# Nanobody swaps against a Bacteroidota response regulatory domain protein

The target is a response regulatory domain-containing protein from Bacteroidota: MIPIAMCIDDDPIVLMLNDLILKEQFFCDQLIKLDKAEFALDYFRQQTTLPSSDWSLPNIIFLDINMPVMDGWEFLEIFTKEFTQFHDKIKVVILSSSVNPADLELAKNHPLVINFIPKPIGETELENLKKHESIAAFF

The starting nanobody, numbered sequentially rather than by an antibody scheme: QVQLAESGGGLVQPGGSLRLSCSASGGDLKIRMMGWYRQAPGKQRELVASIGWWASGITNYADSVKGRFTISRDNVEKRVYLEMNNLKPEDTAVYYCNAIIDRTYYWGQGTQVTVSS

A model of the two together, with the target as the first chain:
Amino acid sequence: MIPIAMCIDDDPIVLMLNDLILKEQFFCDQLIKLDKAEFALDYFRQQTTLPSSDWSLPNIIFLDINMPVMDGWEFLEIFTKEFTQFHDKIKVVILSSSVNPADLELAKNHPLVINFIPKPIGETELENLKKHESIAAFF
Amino acid sequence: QVQLAESGGGLVQPGGSLRLSCSASGGDLKIRMMGWYRQAPGKQRELVASIGWWASGITNYADSVKGRFTISRDNVEKRVYLEMNNLKPEDTAVYYCNAIIDRTYYWGQGTQVTVSS
Repeated sequence: MIPIAMCIDDDPIVLMLNDLILKEQFFCDQLIKLDKAEFALDYFRQQTTLPSSDWSLPNIIFLDINMPVMDGWEFLEIFTKEFTQFHDKIKVVILSSSVNPADLELAKNHPLVINFIPKPIGETELENLKKHESIAAFF
Repeated sequence: QVQLAESGGGLVQPGGSLRLSCSASGGDLKIRMMGWYRQAPGKQRELVASIGWWASGITNYADSVKGRFTISRDNVEKRVYLEMNNLKPEDTAVYYCNAIIDRTYYWGQGTQVTVSS
């Protein structure tokens, strides 16, 4: 299991369902659940005040695109620019109920994004994620 | 209002070179990606090359142009370029600038590239 995952989604039902499937499939020990992108930025800003040996970083962020105030692409733009020291440690999986072709193309071409998964997350998608080189050693 | 303006097309002999340029204008643009598509007569529009607008933007190329074409960008001028080398008659097409700005596709008017002896 990866030690830490993060899920960012403004829908509390989606956060609950993701927690259930991730635990059922033995994906992560801890899931950080946040209902606003701004809270995720605050989490990472707090980590930057610590020595790197004390960082508590998710290996994977499951990121919803469609959120009020700050959407997932806005979060990624700020995250990518502000937290370059975390880029080799953290990968992003985009979660979407959207069929917008522009979102799929953007996901393929973002340096931190390793997958685009339609909601809800299923067992098959998680088994494929476990094989990704950045986290495969944990499984 | 977003506008994409292409330039640099023309007539060239086989083995020749051209450089296409495209600029985006229209207020405060959240450019996410720019690229080039082409359409030959009677064929579907196809991707030629694309480049992401993030700091380490990923480039993509169609197999038919790898090693001959190079895409590049100027984020300050909001421009994308396509350097086309060793041009072949099968590269003859209308070349369209494309952008994803925020979460919406935009297209230029197209510029003709003709490769013939």

All structures here are modelled, and every binding outcome is a prediction drawn from them, not a measurement.

## Ala55 to Pro, Ile58 to Val, Ile100 to Val

Q: How does a mutant with two CDR2 swaps and one in CDR3 fare?

A: Predicted binding is far weaker, and no reliable pose emerges. Ile58 lay against target Asn109 and Pro111, and Ile100 against target Ala102, Glu105 and Leu106; Ala55 had no lasting contact. No single swap can be blamed.

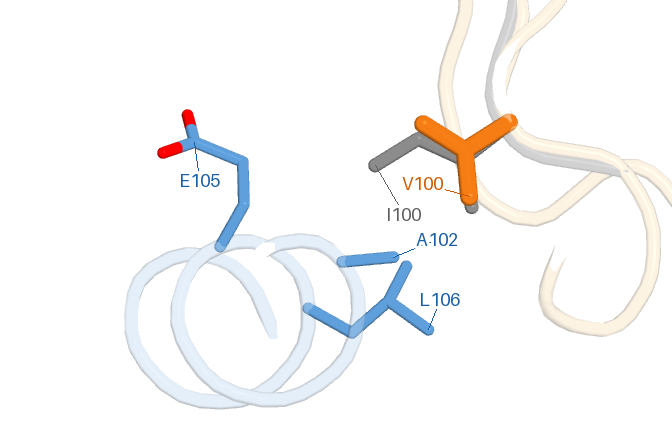
Ile100 to Val on the earlier pose by target Ala102, Glu105 and Leu106, with the old side chain gray, the new orange and target residues blue. Throughout, dashed lines are the polar contacts of just the one model drawn; the text counts only contacts that most of the models share.

## Lys30 to His, Arg32 to Ile, Met33 to Tyr

Q: What happens when CDR1 changes in three places?

A: Computed binding drops sharply, leaving the pose uncertain. Lys30 and Arg32 formed salt bridges with target Glu74 and Glu77, while Met33 rested on target Glu105 and Asn109. Losing positive charge beside acidic residues probably contributes.

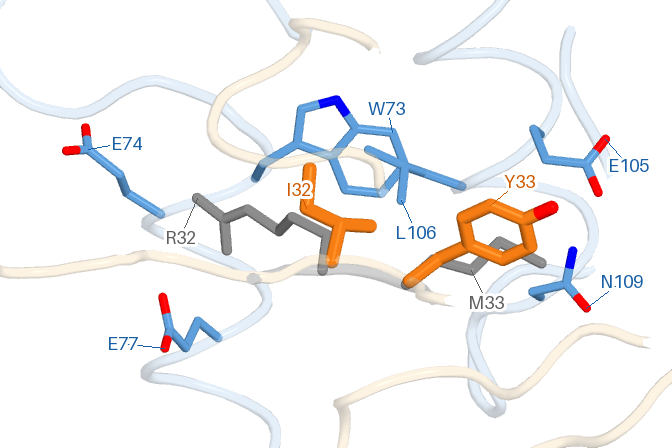
Met33 to Tyr and Arg32 to Ile on the earlier pose, near target Glu77, Glu105 and Leu106.

## Ser56 to Pro, Arg103 to Ser, Tyr105 to Asn

Q: What follows from a CDR2 proline and two smaller CDR3 residues?

A: This mutant is predicted to weaken binding greatly and has no dependable pose. Arg103 paired with target Asp103 and hydrogen-bonded to target Asn66, a reach serine probably lacks. Tyr105 covered target Pro101 and Ala102, whereas Ser56 only grazed target Pro111.

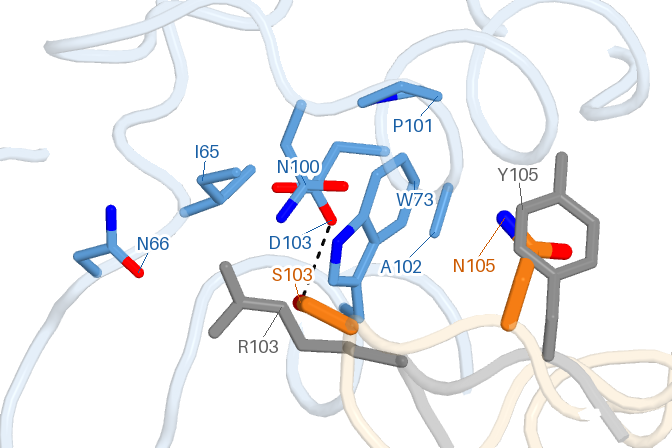
Arg103 to Ser and Tyr105 to Asn near target Asn66, Pro101 and Asp103.

## Gly52 to Phe, Ile100 to Val, Tyr105 to Leu

Q: How about a ring in CDR2 and two smaller CDR3 residues?

A: Predicted binding is far stronger, and this mutant becomes the parent sequence. Gly52 had no lasting contact, but Phe52 lies across target Leu106, Asn109 and His110, plausibly filling empty space. Val100 keeps isoleucine's partners, and Leu105 adds target Glu105 to tyrosine's. Binder Arg32 switches its salt bridge to target Asp71. The swaps share the credit.

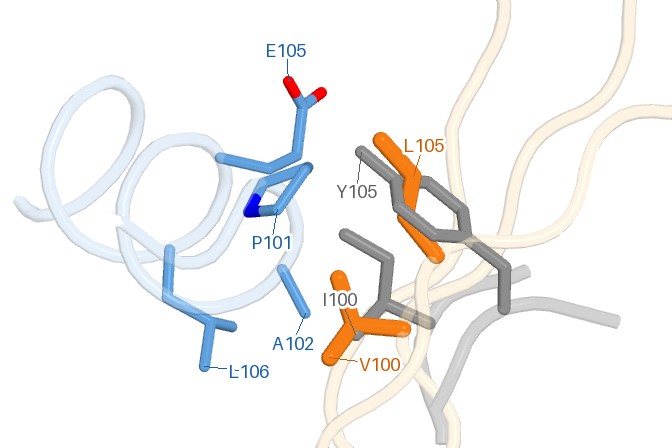
Ile100 to Val and Tyr105 to Leu beside target Pro101, Ala102, Glu105 and Leu106.

## Ser50 to Thr, Phe52 to Ser, Leu105 to Asn

Q: What do these polar replacements in CDR2 and CDR3 do?

A: Computed binding falls steeply, with no trustworthy pose. Ser50 hydrogen-bonded to target Asn109, while Phe52 and Leu105 supplied nonpolar packing that small polar side chains probably cannot match.

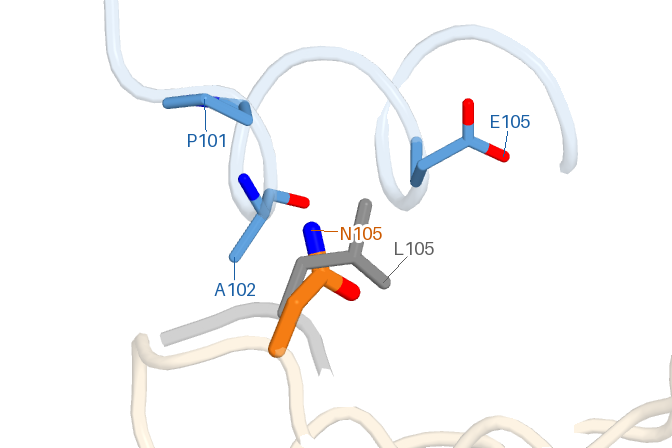
Leu105 to Asn beside target Pro101, Ala102 and Glu105.

## Met33 to Ser, Ser50 to Ala, Val100 to Ala

Q: What if one side chain shrinks in each CDR?

A: Predicted binding is much weaker, and the pose is unresolved. Met33 and Val100 both pressed on target Glu105 and Leu106, so shortening them may leave a gap. Alanine also lacks the hydroxyl Ser50 offered target Asn109.

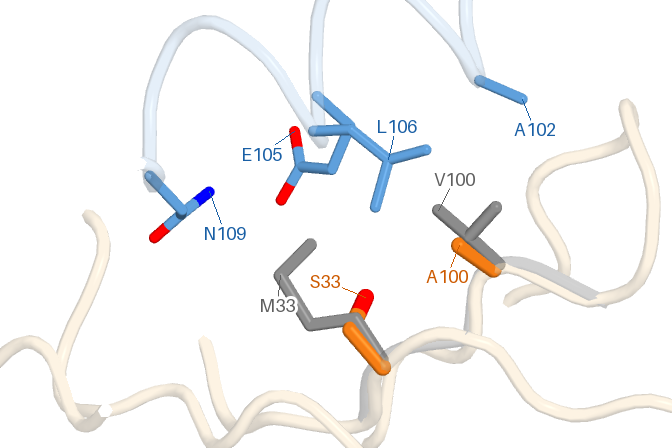
Val100 to Ala and Met33 to Ser on the earlier pose, by target Glu105, Leu106 and Asn109.

## Leu105 to Thr

Q: How does threonine compare at this CDR3 position?

A: Computed binding goes far down. Leucine sat against target Pro101, Ala102 and Glu105; threonine only brushes the first two, and binder Asn98 loses its hydrogen bond to target Glu105. Threonine seems too short here.

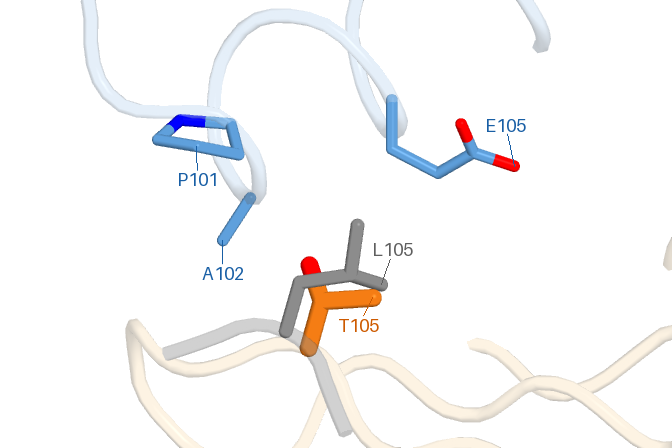
Leu105 to Thr beside target Pro101, Ala102 and Glu105.

## Lys30 to Asp, Phe52 to Glu, Thr104 to Glu

Q: What does an acidic residue in each CDR do?

A: These swaps are predicted to weaken binding severely, and no credible pose results. Asp30 would face target Glu74, lysine's former partner, and Glu52 would put charge where the ring covered target Leu106. Both are plausible costs; Thr104 merely skimmed target Ala102.

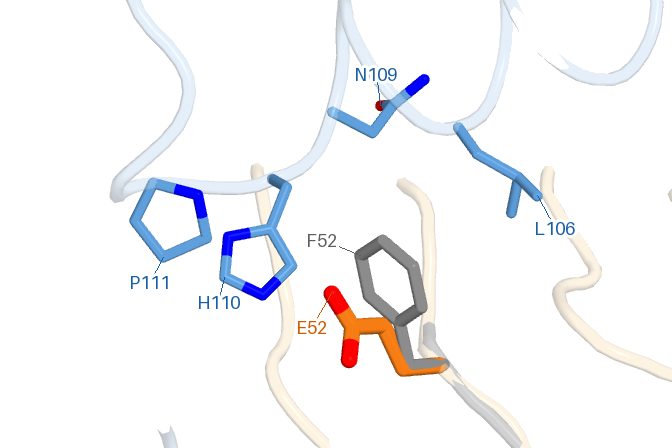
Phe52 to Glu on the earlier pose, by target Leu106, Asn109 and His110.

## Ala55 to Val

Q: What comes of a branched side chain at this CDR2 position?

A: Predicted binding is essentially unchanged, so the parent sequence stays. Alanine's backbone hydrogen-bonded to target Glu77, whereas valine makes only glancing contact with target Glu77 and Lys81.

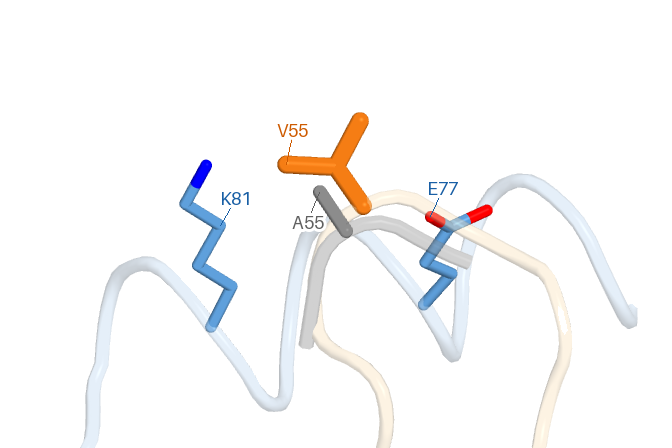
Ala55 to Val near target Glu77 and Lys81.

## Phe52 to Val

Q: How does a smaller nonpolar residue serve here in CDR2?

A: Predicted binding is weaker. The ring spanned target Leu106, Asn109 and His110, but valine scarcely reaches Asn109, and binder Trp54 leaves target Trp73. This isolated swap suggests that size matters as well as nonpolar character.

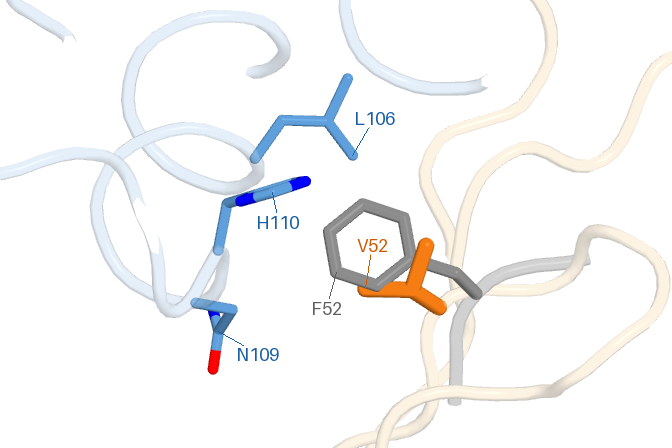
Phe52 to Val beside target Leu106, Asn109 and His110.

## Leu29 to Ile, Ile31 to Val, Thr104 to Asp

Q: What about two conservative CDR1 swaps and an acid in CDR3?

A: Computed binding goes down. Binder positions 29 and 31 make no lasting contact before or after, and 104 still just grazes target Ala102. The contacts do not explain the loss.

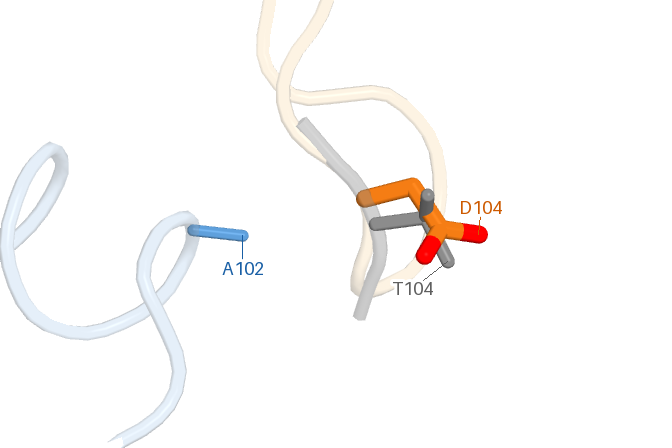
Thr104 to Asp near target Ala102.

## Arg32 to Leu, Met33 to Lys, Trp54 to Tyr

Q: What if CDR1's charge moves along by one and a CDR2 ring shrinks?

A: Predicted binding is far weaker, with no settled pose. Leucine cannot keep Arg32's salt bridge to target Asp71, and lysine may fit poorly where Met33 met target Leu106. Trp54, which touched target Trp73 and Glu77, changes too, so the cause is unclear.

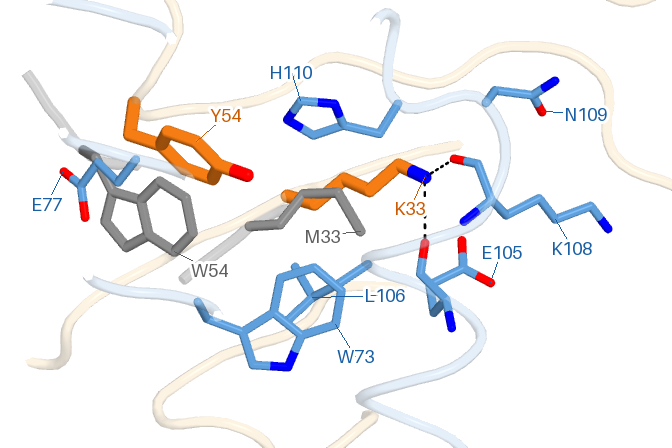
Met33 to Lys and Trp54 to Tyr near target Trp73, Glu77 and Leu106.

## Leu105 to Gln

Q: How does a long polar side chain fare in CDR3?

A: The swap is predicted to weaken binding. Glutamine still meets target Ala102 and Glu105 but misses Pro101, and binder Asn98 loses its hydrogen bond to target Glu105. Its length may explain why it costs less than threonine.

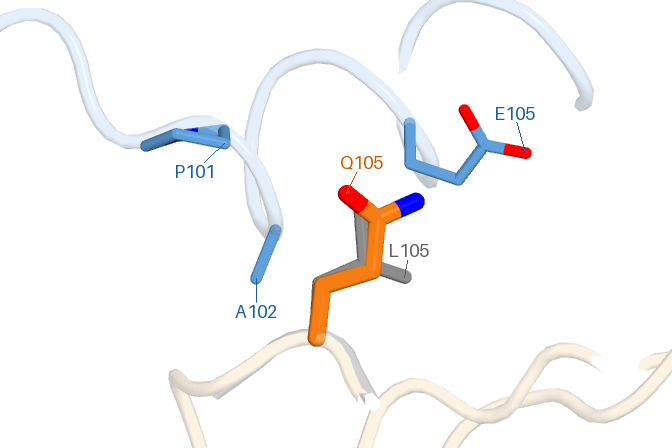
Leu105 to Gln beside target Pro101, Ala102 and Glu105.

## Ser56 to Val

Q: What does a nonpolar residue do at this CDR2 position?

A: Computed binding holds level, and the swap is not kept. Valine rests on target Lys81, which serine only brushed, while binder Trp54 trades target Trp73 for Leu76. An added contact need not bring a gain.

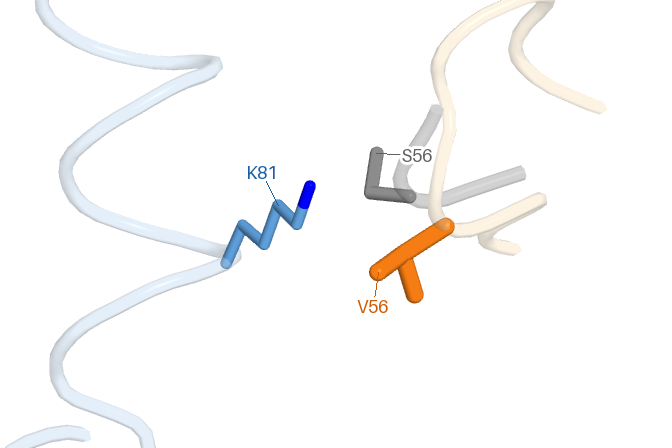
Ser56 to Val near target Lys81.

## Ala55 to Pro

Q: What does this CDR2 proline do on its own?

A: Computed binding goes up, giving a new parent sequence. Alanine's backbone hydrogen bond gives way to packing against target Glu77, Ile78 and Lys81. Binder Phe52, Ser56 and Ile58 gain contacts, although Trp54 loses its own. Proline may hold the loop in a better-fitting shape, which valine would not enforce.

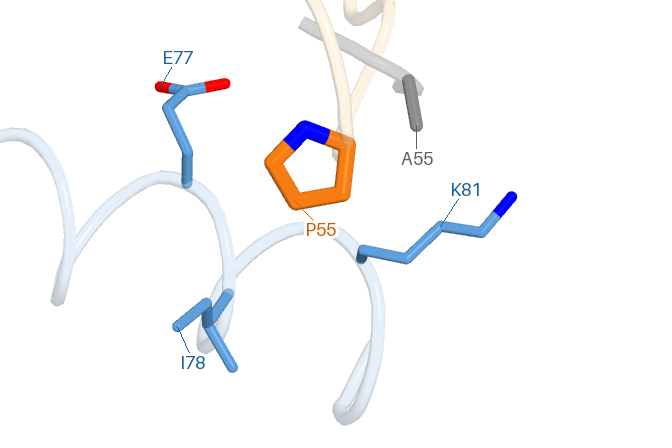
Ala55 to Pro beside target Glu77, Ile78 and Lys81.

## Trp53 to Phe, Trp54 to Gly, Leu105 to Gln

Q: What happens when both CDR2 tryptophans go and CDR3 takes glutamine?

A: Predicted binding is stronger, and all three swaps enter the parent sequence. Trp53 only skimmed target Glu77, and neither Phe53 nor the former Trp54 holds a contact. The backbones of Gly54 and Ser56 now hydrogen-bond to that glutamate, perhaps because the loop can approach more closely. Gln105 adds a hydrogen bond to target Glu105, but it lowered predicted binding alone earlier, so its share is uncertain.

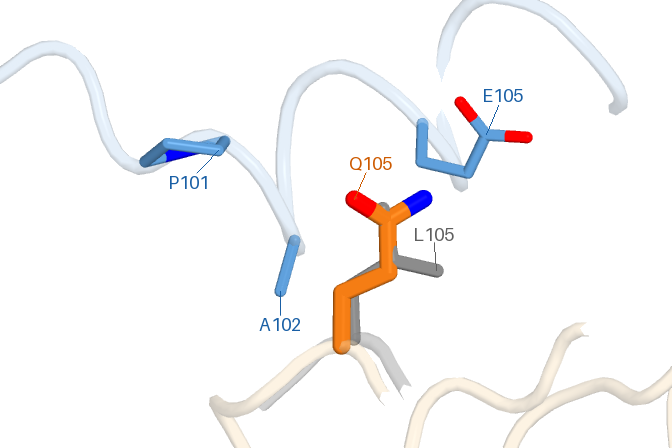
Leu105 to Gln beside target Pro101, Ala102 and Glu105.

## Pro55 to Ala, Ile58 to Thr, Gln105 to Tyr

Q: What if two starting residues return, along with a CDR2 threonine?

A: Computed binding goes down sharply, and the pose shifts. Ala55 loses proline's hold on target Glu77 and Lys81, and Thr58 loses isoleucine's on target Thr80 and Pro111. Tyr105 leaves target Glu105 and only grazes target Ile13 and Val14. Reduced CDR2 packing may let the binder slip.

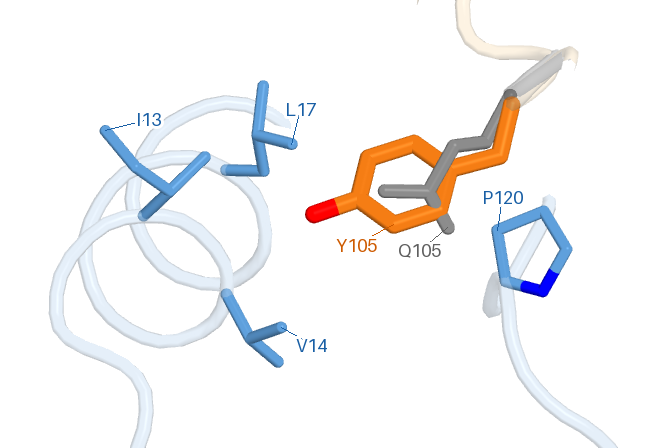
Gln105 to Tyr, with the old binder laid onto the new pose, near target Ile13 and Val14.

## The resulting design

The best design carries Gly52 to Phe, Trp53 to Phe, Trp54 to Gly, Ala55 to Pro, Ile100 to Val and Tyr105 to Gln. Its modelled interface is confident, and its predicted binding is far stronger than the starting nanobody's.

Its sequence: QVQLAESGGGLVQPGGSLRLSCSASGGDLKIRMMGWYRQAPGKQRELVASIFFGPSGITNYADSVKGRFTISRDNVEKRVYLEMNNLKPEDTAVYYCNAVIDRTQYWGQGTQVTVSS

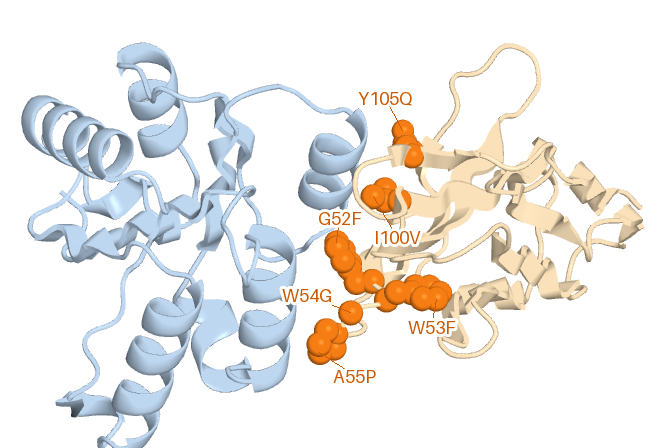
The whole complex, with the target pale blue, the binder pale orange and side chains that differ from the start as orange spheres.

## What this target wants

The predictions favor nonpolar cover around target Leu106: a large ring at binder position 52, supported by Met33 and Val100. In CDR2 they favor Pro55, and a compact loop whose Gly54 and Ser56 backbones reach target Glu77, with Ile58 against target Thr80 and Pro111. Binder position 105 appears to need enough length to lie along target Ala102 and Glu105; leucine beats glutamine in the only direct comparison.

Around this core, binder Lys30, Arg32 and Arg103 pair with target Glu74, Asp71 and Asp103, while binder Ser50 and Asn60 hydrogen-bond to target Asn109. None was swapped alone, so their individual value is inferred. The predictions argue against small side chains at binder positions 52 and 105 and, less directly, against removing those positive charges or adding acids opposite this acidic surface.